The target is an SGNH hydrolase domain-containing protein from an uncultured Caudovirales phage.

Target sequence: MLECLIVGDSIAVGTSNVKMECESYAKSGINSSNWNKKYKDVNLKSEVVIISLGSNDYKGIDTEKEIKLLRNKVKASRVYWILPAIKPHVQDIVKKVAEENGDIILPITRLQKDGIHPSWAGYKELAEKAK

Starting minibinder: QLPELSPEERRQFYRLMELVDELEDEVEGMSEEERREAILRRLEREGIPSSNASIFYYYLNGEGEEDEEADPNNPFFRAFRQFYQV

Modelled complex:
Amino acid sequence: MLECLIVGDSIAVGTSNVKMECESYAKSGINSSNWNKKYKDVNLKSEVVIISLGSNDYKGIDTEKEIKLLRNKVKASRVYWILPAIKPHVQDIVKKVAEENGDIILPITRLQKDGIHPSWAGYKELAEKAK
Amino acid sequence: QLPELSPEERRQFYRLMELVDELEDEVEGMSEEERREAILRRLEREGIPSSNASIFYYYLNGEGEEDEEADPNNPFFRAFRQFYQV
Repeated sequence: MLECLIVGDSIAVGTSNVKMECESYAKSGINSSNWNKKYKDVNLKSEVVIISLGSNDYKGIDTEKEIKLLRNKVKASRVYWILPAIKPHVQDIVKKVAEENGDIILPITRLQKDGIHPSWAGYKELAEKAK
Repeated sequence: QLPELSPEERRQFYRLMELVDELEDEVEGMSEEERREAILRRLEREGIPSSNASIFYYYLNGEGEEDEEADPNNPFFRAFRQFYQV
């Protein structure tokens, strides 16, 4: 079984560059719908799975539907959701899906000036906490 | 994800990333001249080749100078862009 898997957007990309033992399926700028389309055939089986999606979702995307679709394919002992730093509606959806599945929320505690992406310290903390 | 860096270059890159965090707060509120001197002094003290540090200097200094060292073929530039917008 794979030890660690990271999936998602630019925040997943940055986290995977620190937590290099994880296999990564991530693309900067990707929204949840396009993630599902691009990675529809990836086997999401791993001891740990780390997910960052939603920051790039626009109004027309059913974020809850898309991230549930992804989550239903995950087979893991522990699942971590990196909580988007923006879009309160998306934040609420991520928390809801995490709670329904017994998953763990990882907030971004150290942000770059853009208020969206973790700083270097923020990435290190995410990688460290997602044991 | 950072495959183009040698082990030595990777060590230097991670050290420079730590310096970004340390210096960004330290130089806040300084004049342009003071900021430039503080950044250059710290980078010199670390002994990292200037070509490897140019994108970090550009980011930290905040000047709009177009520098050849921000070359997209520079592996430090490409690595830095995995984390920060430049």

All structures and outcomes described here are computed by a model, not measured in an experiment.

What happens when the binder's first helix takes E18D and D21Q?

Prediction: The design is less likely to bind, by the model. Binder Glu18 hydrogen-bonds to target Trp120 and forms a salt bridge with Lys124, while Asp21 hydrogen-bonds to the target's Ala121 backbone. Changing both side-chain lengths may upset these links, but the variant cannot be placed reliably.

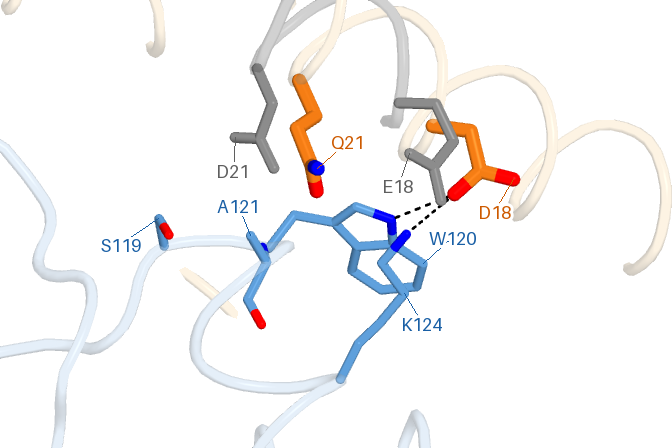
E18D and D21Q beside target Ser119, Trp120, Ala121 and Lys124, with old side chains gray, new ones orange and target residues blue. Here and below, any dashes link polar atoms that lie close in one sampled model; the text counts only contacts that most of the models share.

How do Y14R in helix 1 and Q82N in helix 5 fare?

Prediction: They come out behind. Binder Tyr14 rests against target Trp120, whereas Gln82 only grazes the target. Trading an aromatic ring for a flexible, charged chain may cost that packing, though the new arrangement is uncertain.

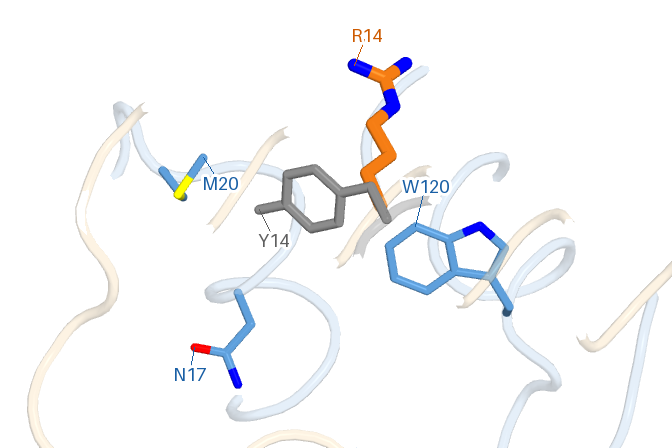
Y14R, overlaid on the parent's pose, near target Asn17, Met20 and Trp120.

What follows from E18V with Y84H?

Prediction: Binding is expected to suffer, and no dependable pose emerges. Valine cannot reproduce the polar links of binder Glu18. In helix 5, histidine may be too short to match Tyr84, which lies against target Gln112 and Ser119 and hydrogen-bonds to the Trp120 backbone.

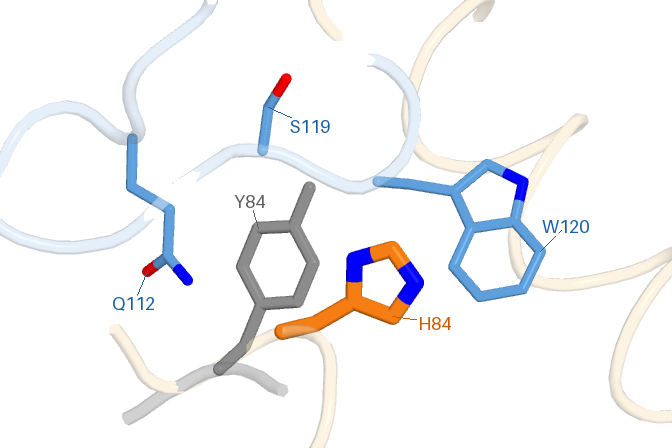
Y84H, overlaid on the parent's pose, near target Gln112, Ser119 and Trp120.

What about M17E and E18W, neighbors in helix 1?

Prediction: This is a predicted loss, with the binder's placement unresolved. Binder Met17 offers target Trp120 a nonpolar surface, and Glu18 offers Lys124 an opposite charge. The substitutions roughly reverse those roles, plausibly suiting neither partner.

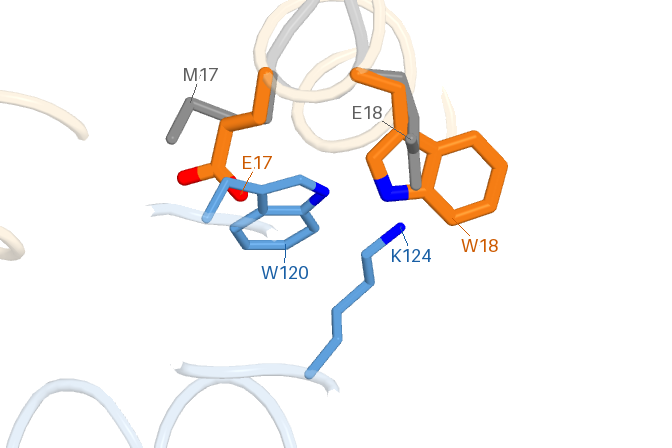
M17E and E18W, overlaid on the parent's pose, near target Trp120 and Lys124.

How does the binder respond to P3K in its N-terminal loop and F83M in helix 5?

Prediction: It comes out far ahead, and this design becomes the parent sequence. Lys3 brushes target Met20, Cys22 and Glu23, where proline had no steady contact. Met83 keeps phenylalanine's packing against target Gly14, Asn17, Trp120 and Tyr123, but its backbone hydrogen bond moves from Gln112 to Tyr123. The pose shifts, bringing binder Tyr59 against target Gln112 and Ser119, with a backbone hydrogen bond to Gln112. Methionine's flexibility may permit this reseating, although neither substitution is tested alone.

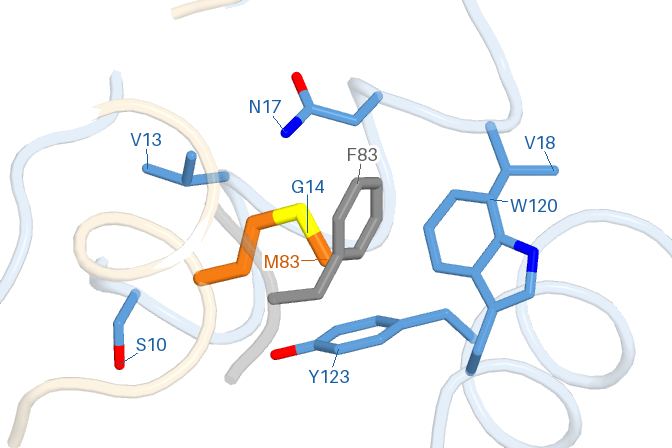
F83M among target Val13, Gly14, Asn17, Trp120 and Tyr123.

What do Q1L at the N-terminus and Y58K in helix 3 do?

Prediction: They are predicted to impair binding severely. Binder Gln1 and Tyr58 make only glancing contact in the parent, with target Ser24 and Gln112 respectively. The variant has no trustworthy pose, and such light contacts do not explain the loss.

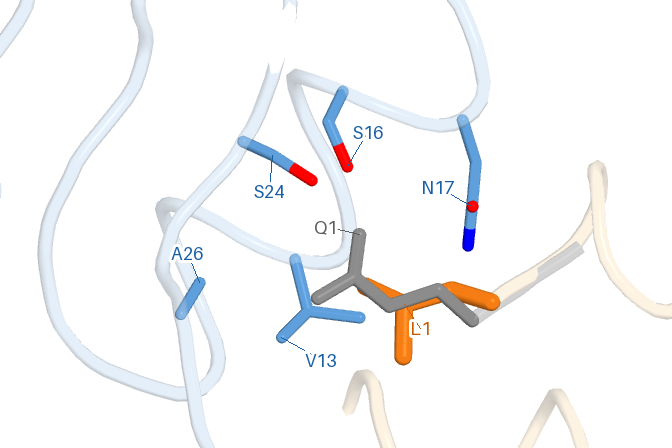
Q1L near target Val13, Ser16, Asn17, Ser24 and Ala26.

How does E63N, in a loop, combine with M83W?

Prediction: The design is much less likely to bind, by the model. E63N removes a like charge near target Asp114, which in principle eases repulsion. Tryptophan, however, may be too bulky for the site binder Met83 fills. Without a settled pose, that remains an inference.

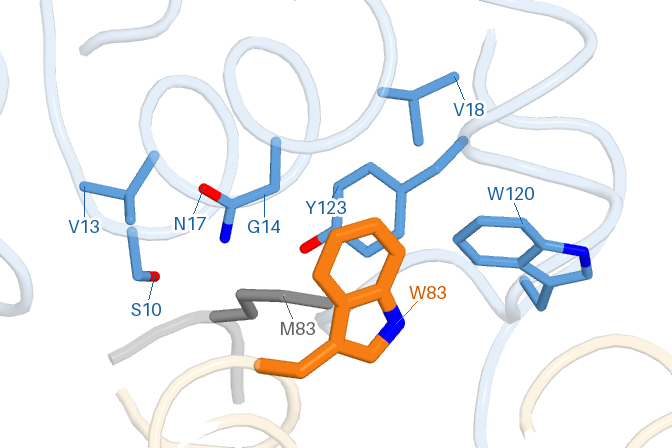
M83W among target Val13, Gly14, Asn17, Trp120 and Tyr123.

What is the effect of E18R together with L60P in helix 3?

Prediction: The result is a large predicted loss, with no reliable placement. Arginine replaces the binder's salt-bridge partner for target Lys124 with a like charge. Proline may also distort the helix where binder Leu60 makes a backbone hydrogen bond to target Lys113.

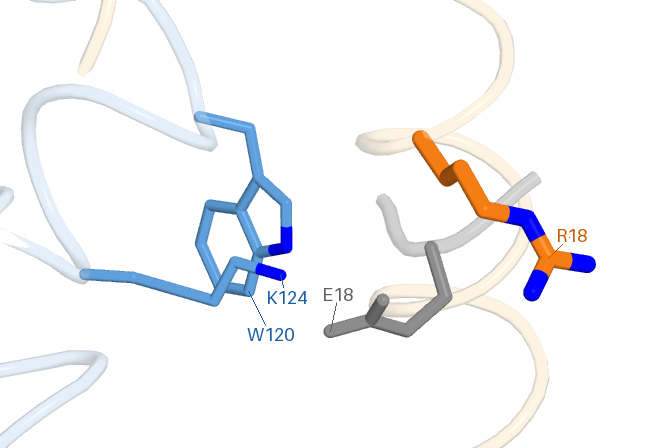
E18R near target Trp120 and Lys124.

And if E18R is paired with L60F?

Prediction: This too falls far behind, its pose undetermined. Phenylalanine keeps a normal backbone, so proline cannot account for both outcomes. The shared charge reversal near target Lys124 is a likely cause, though both replacements for binder Leu60 could also hurt.

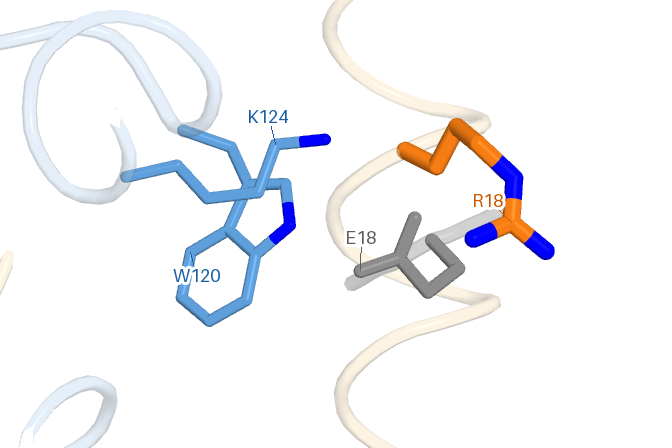
E18R, from the design carrying L60F, beside target Trp120 and Lys124.

What comes of L40E in helix 2 with M83F?

Prediction: Modelled binding drops sharply, and the complex is ill-defined. Binder Leu40 has no steady target contact, so a charge there might disturb the binder's own fold. Restoring Phe83 might also undo the fit against target Trp120 and Tyr123. The two effects cannot be separated.

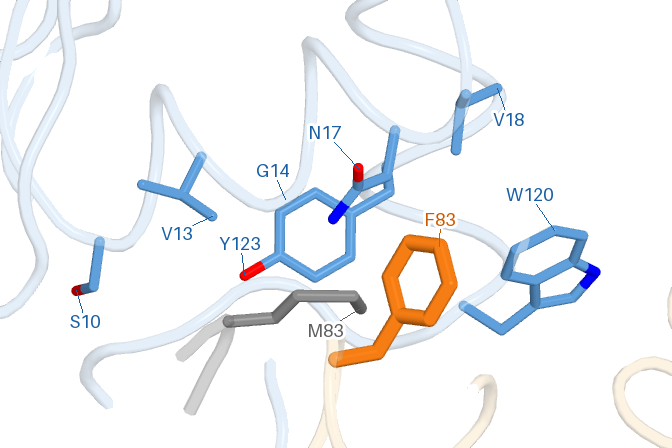
M83F among target Val13, Gly14, Asn17, Trp120 and Tyr123.

How do N61W in helix 3 and the nearby E63Q perform?

Prediction: They come out far behind, without a credible pose. Binder Asn61 just skims target Lys113, and tryptophan could crowd that edge. Removing the negative charge near target Asp114 again fails to deliver a gain, at least in this pairing.

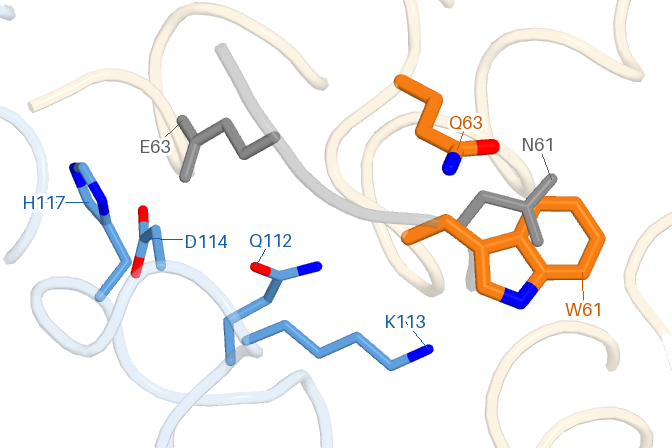
N61W and E63Q, overlaid on the parent's pose, near target Gln112, Lys113, Asp114 and His117.

What changes with D21N and Y84E?

Prediction: The model finds binding far less likely and cannot position the binder with confidence. Binder Asp21 rests on target Trp120, and asparagine is similar in size. Tyr84 now nestles against target Gln112, His117 and Tyr123 and hydrogen-bonds to the backbones of Pro118 and Trp120. Glutamate lacks both the ring and the hydroxyl, making it the likelier cause.

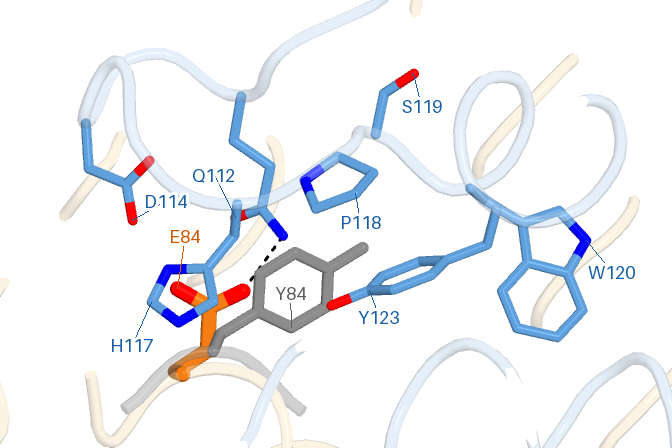
Y84E near target Gln112, His117, Pro118, Trp120 and Tyr123.

What do K3Q and Q85M, near opposite ends of the binder, bring?

Prediction: They bring a steep predicted loss and an uncertain pose. Binder Lys3 lightly meets target Met20, Cys22 and Glu23, so its positive charge may help near the glutamate. Gln85 hydrogen-bonds to target Ser10 through its backbone, which methionine could also do. The contacts explain little here.

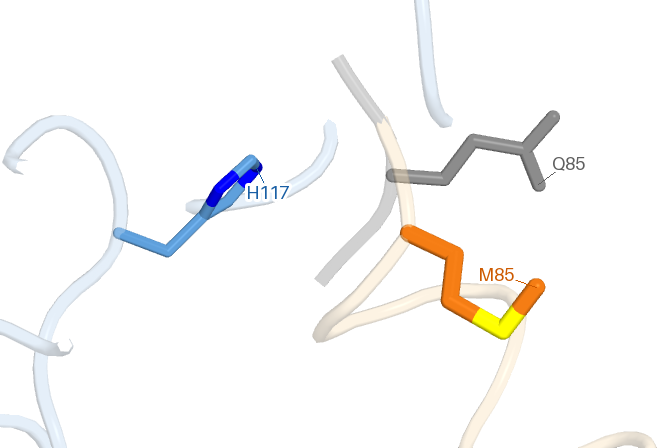
Q85M near target His117.

Where do L2V in the N-terminal loop and E18D lead?

Prediction: They are predicted to improve binding, giving a new parent sequence. Val2 retains leucine's contacts with target Asn17 and Met20 and adds a backbone hydrogen bond to Asn17, while binder Arg10 also settles against Met20. Asp18 preserves the links to target Trp120 and Lys124. The shorter acid is therefore tolerated here, suggesting that its earlier loss reflected D21Q or the different parent.

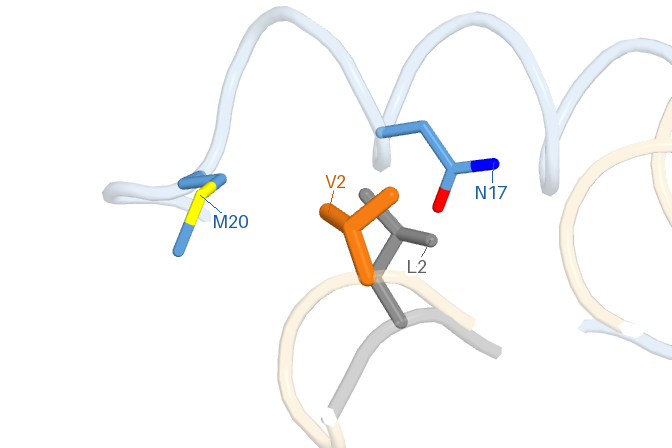
L2V beside target Asn17 and Met20.

What is the outcome of A79V in helix 5 and V86P at the C-terminus?

Prediction: The design comes out ahead and becomes the parent sequence. Val79, like alanine, only grazes target Asn17. Pro86 gives up valine's packing against target His117 for faint contacts with Ser28, Gly29 and Asn56, while binder Tyr84 gains contact with target Pro118. A stiffer tail may help seat that tyrosine.

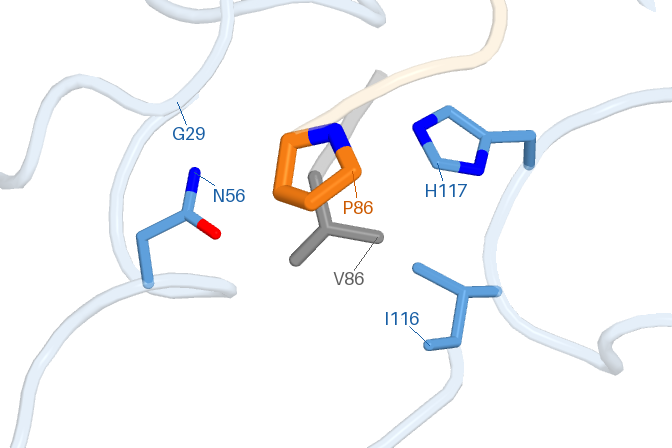
V86P near target Gly29, Asn56, Ile116 and His117.

How does the design fare with N61I and Q82E?

Prediction: It shows a predicted gain, and both substitutions carry forward. Ile61 brushes target Lys113, where asparagine no longer had steady contact. Glu82 keeps glutamine's backbone hydrogen bond to target Ser28. Binder Met83 adds contact with target Val13, while Asp21 loses its bond to the Ala121 backbone. The extra nonpolar packing may outweigh that loss.

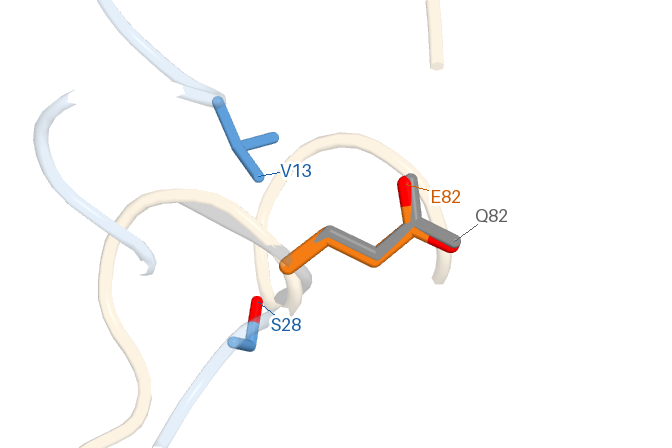
Q82E near target Val13 and Ser28.

What results from Q1M with L60V?

Prediction: Binding is much less likely, by the model. Met1 keeps contact with target Val13 and reaches Ser24 and Ala26, but loses glutamine's hydrogen bond to Ser16. Val60 lacks leucine's backbone bond to target Lys113 and merely grazes Gln112. Binder Tyr59 loses its packing against target Gln112 and its bond to the Trp120 backbone, suggesting that helix 3 loosens. New contacts, including binder Phe13 against target Trp120 and a salt bridge from binder Asp21 to Lys124, apparently do not compensate.

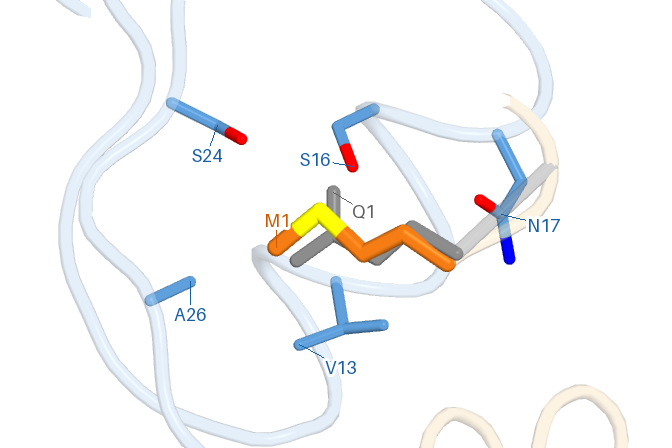
Q1M near target Val13, Ser16, Asn17, Ser24 and Ala26.

The best design overall carries L2V, P3K, E18D, N61I, A79V, Q82E, F83M and V86P. It comes out far ahead of the start in the prediction, with a confidently modelled interface.

Final sequence: QVKELSPEERRQFYRLMDLVDELEDEVEGMSEEERREAILRRLEREGIPSSNASIFYYYLIGEGEEDEEADPNNPFFRVFREMYQP

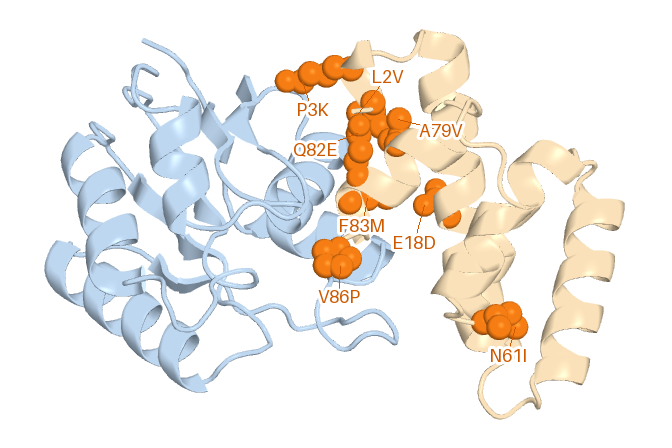
The final complex, with the target pale blue, the binder pale orange and side chains that differ from the start as orange spheres.

The predictions favor a binder that surrounds target Trp120. Binder Tyr14, Met17 and Asp21 lie against it, and an acid at position 18 links it with target Lys124. Flexible, nonpolar Met83 fits among target Val13, Gly14, Asn17, Trp120 and Tyr123. Binder Tyr59 and Tyr84 each offer a ring for packing against target Gln112 and a hydroxyl for bonding to the target's backbone.

At the edges, the model prefers polar Gln1 by target Ser16, compact Val2 by Asn17 and Met20, and Lys3 by the backbones of Met20 and Cys22. The binder's own backbone contributes hydrogen bonds at Leu60, Glu82 and Gln85.

The predictions discourage a non-acidic residue at binder position 18, an aromatic ring at 83, and replacing Gln1, Tyr14, Leu60 or Tyr84. Because substitutions always come in pairs, each of these preferences is an inference.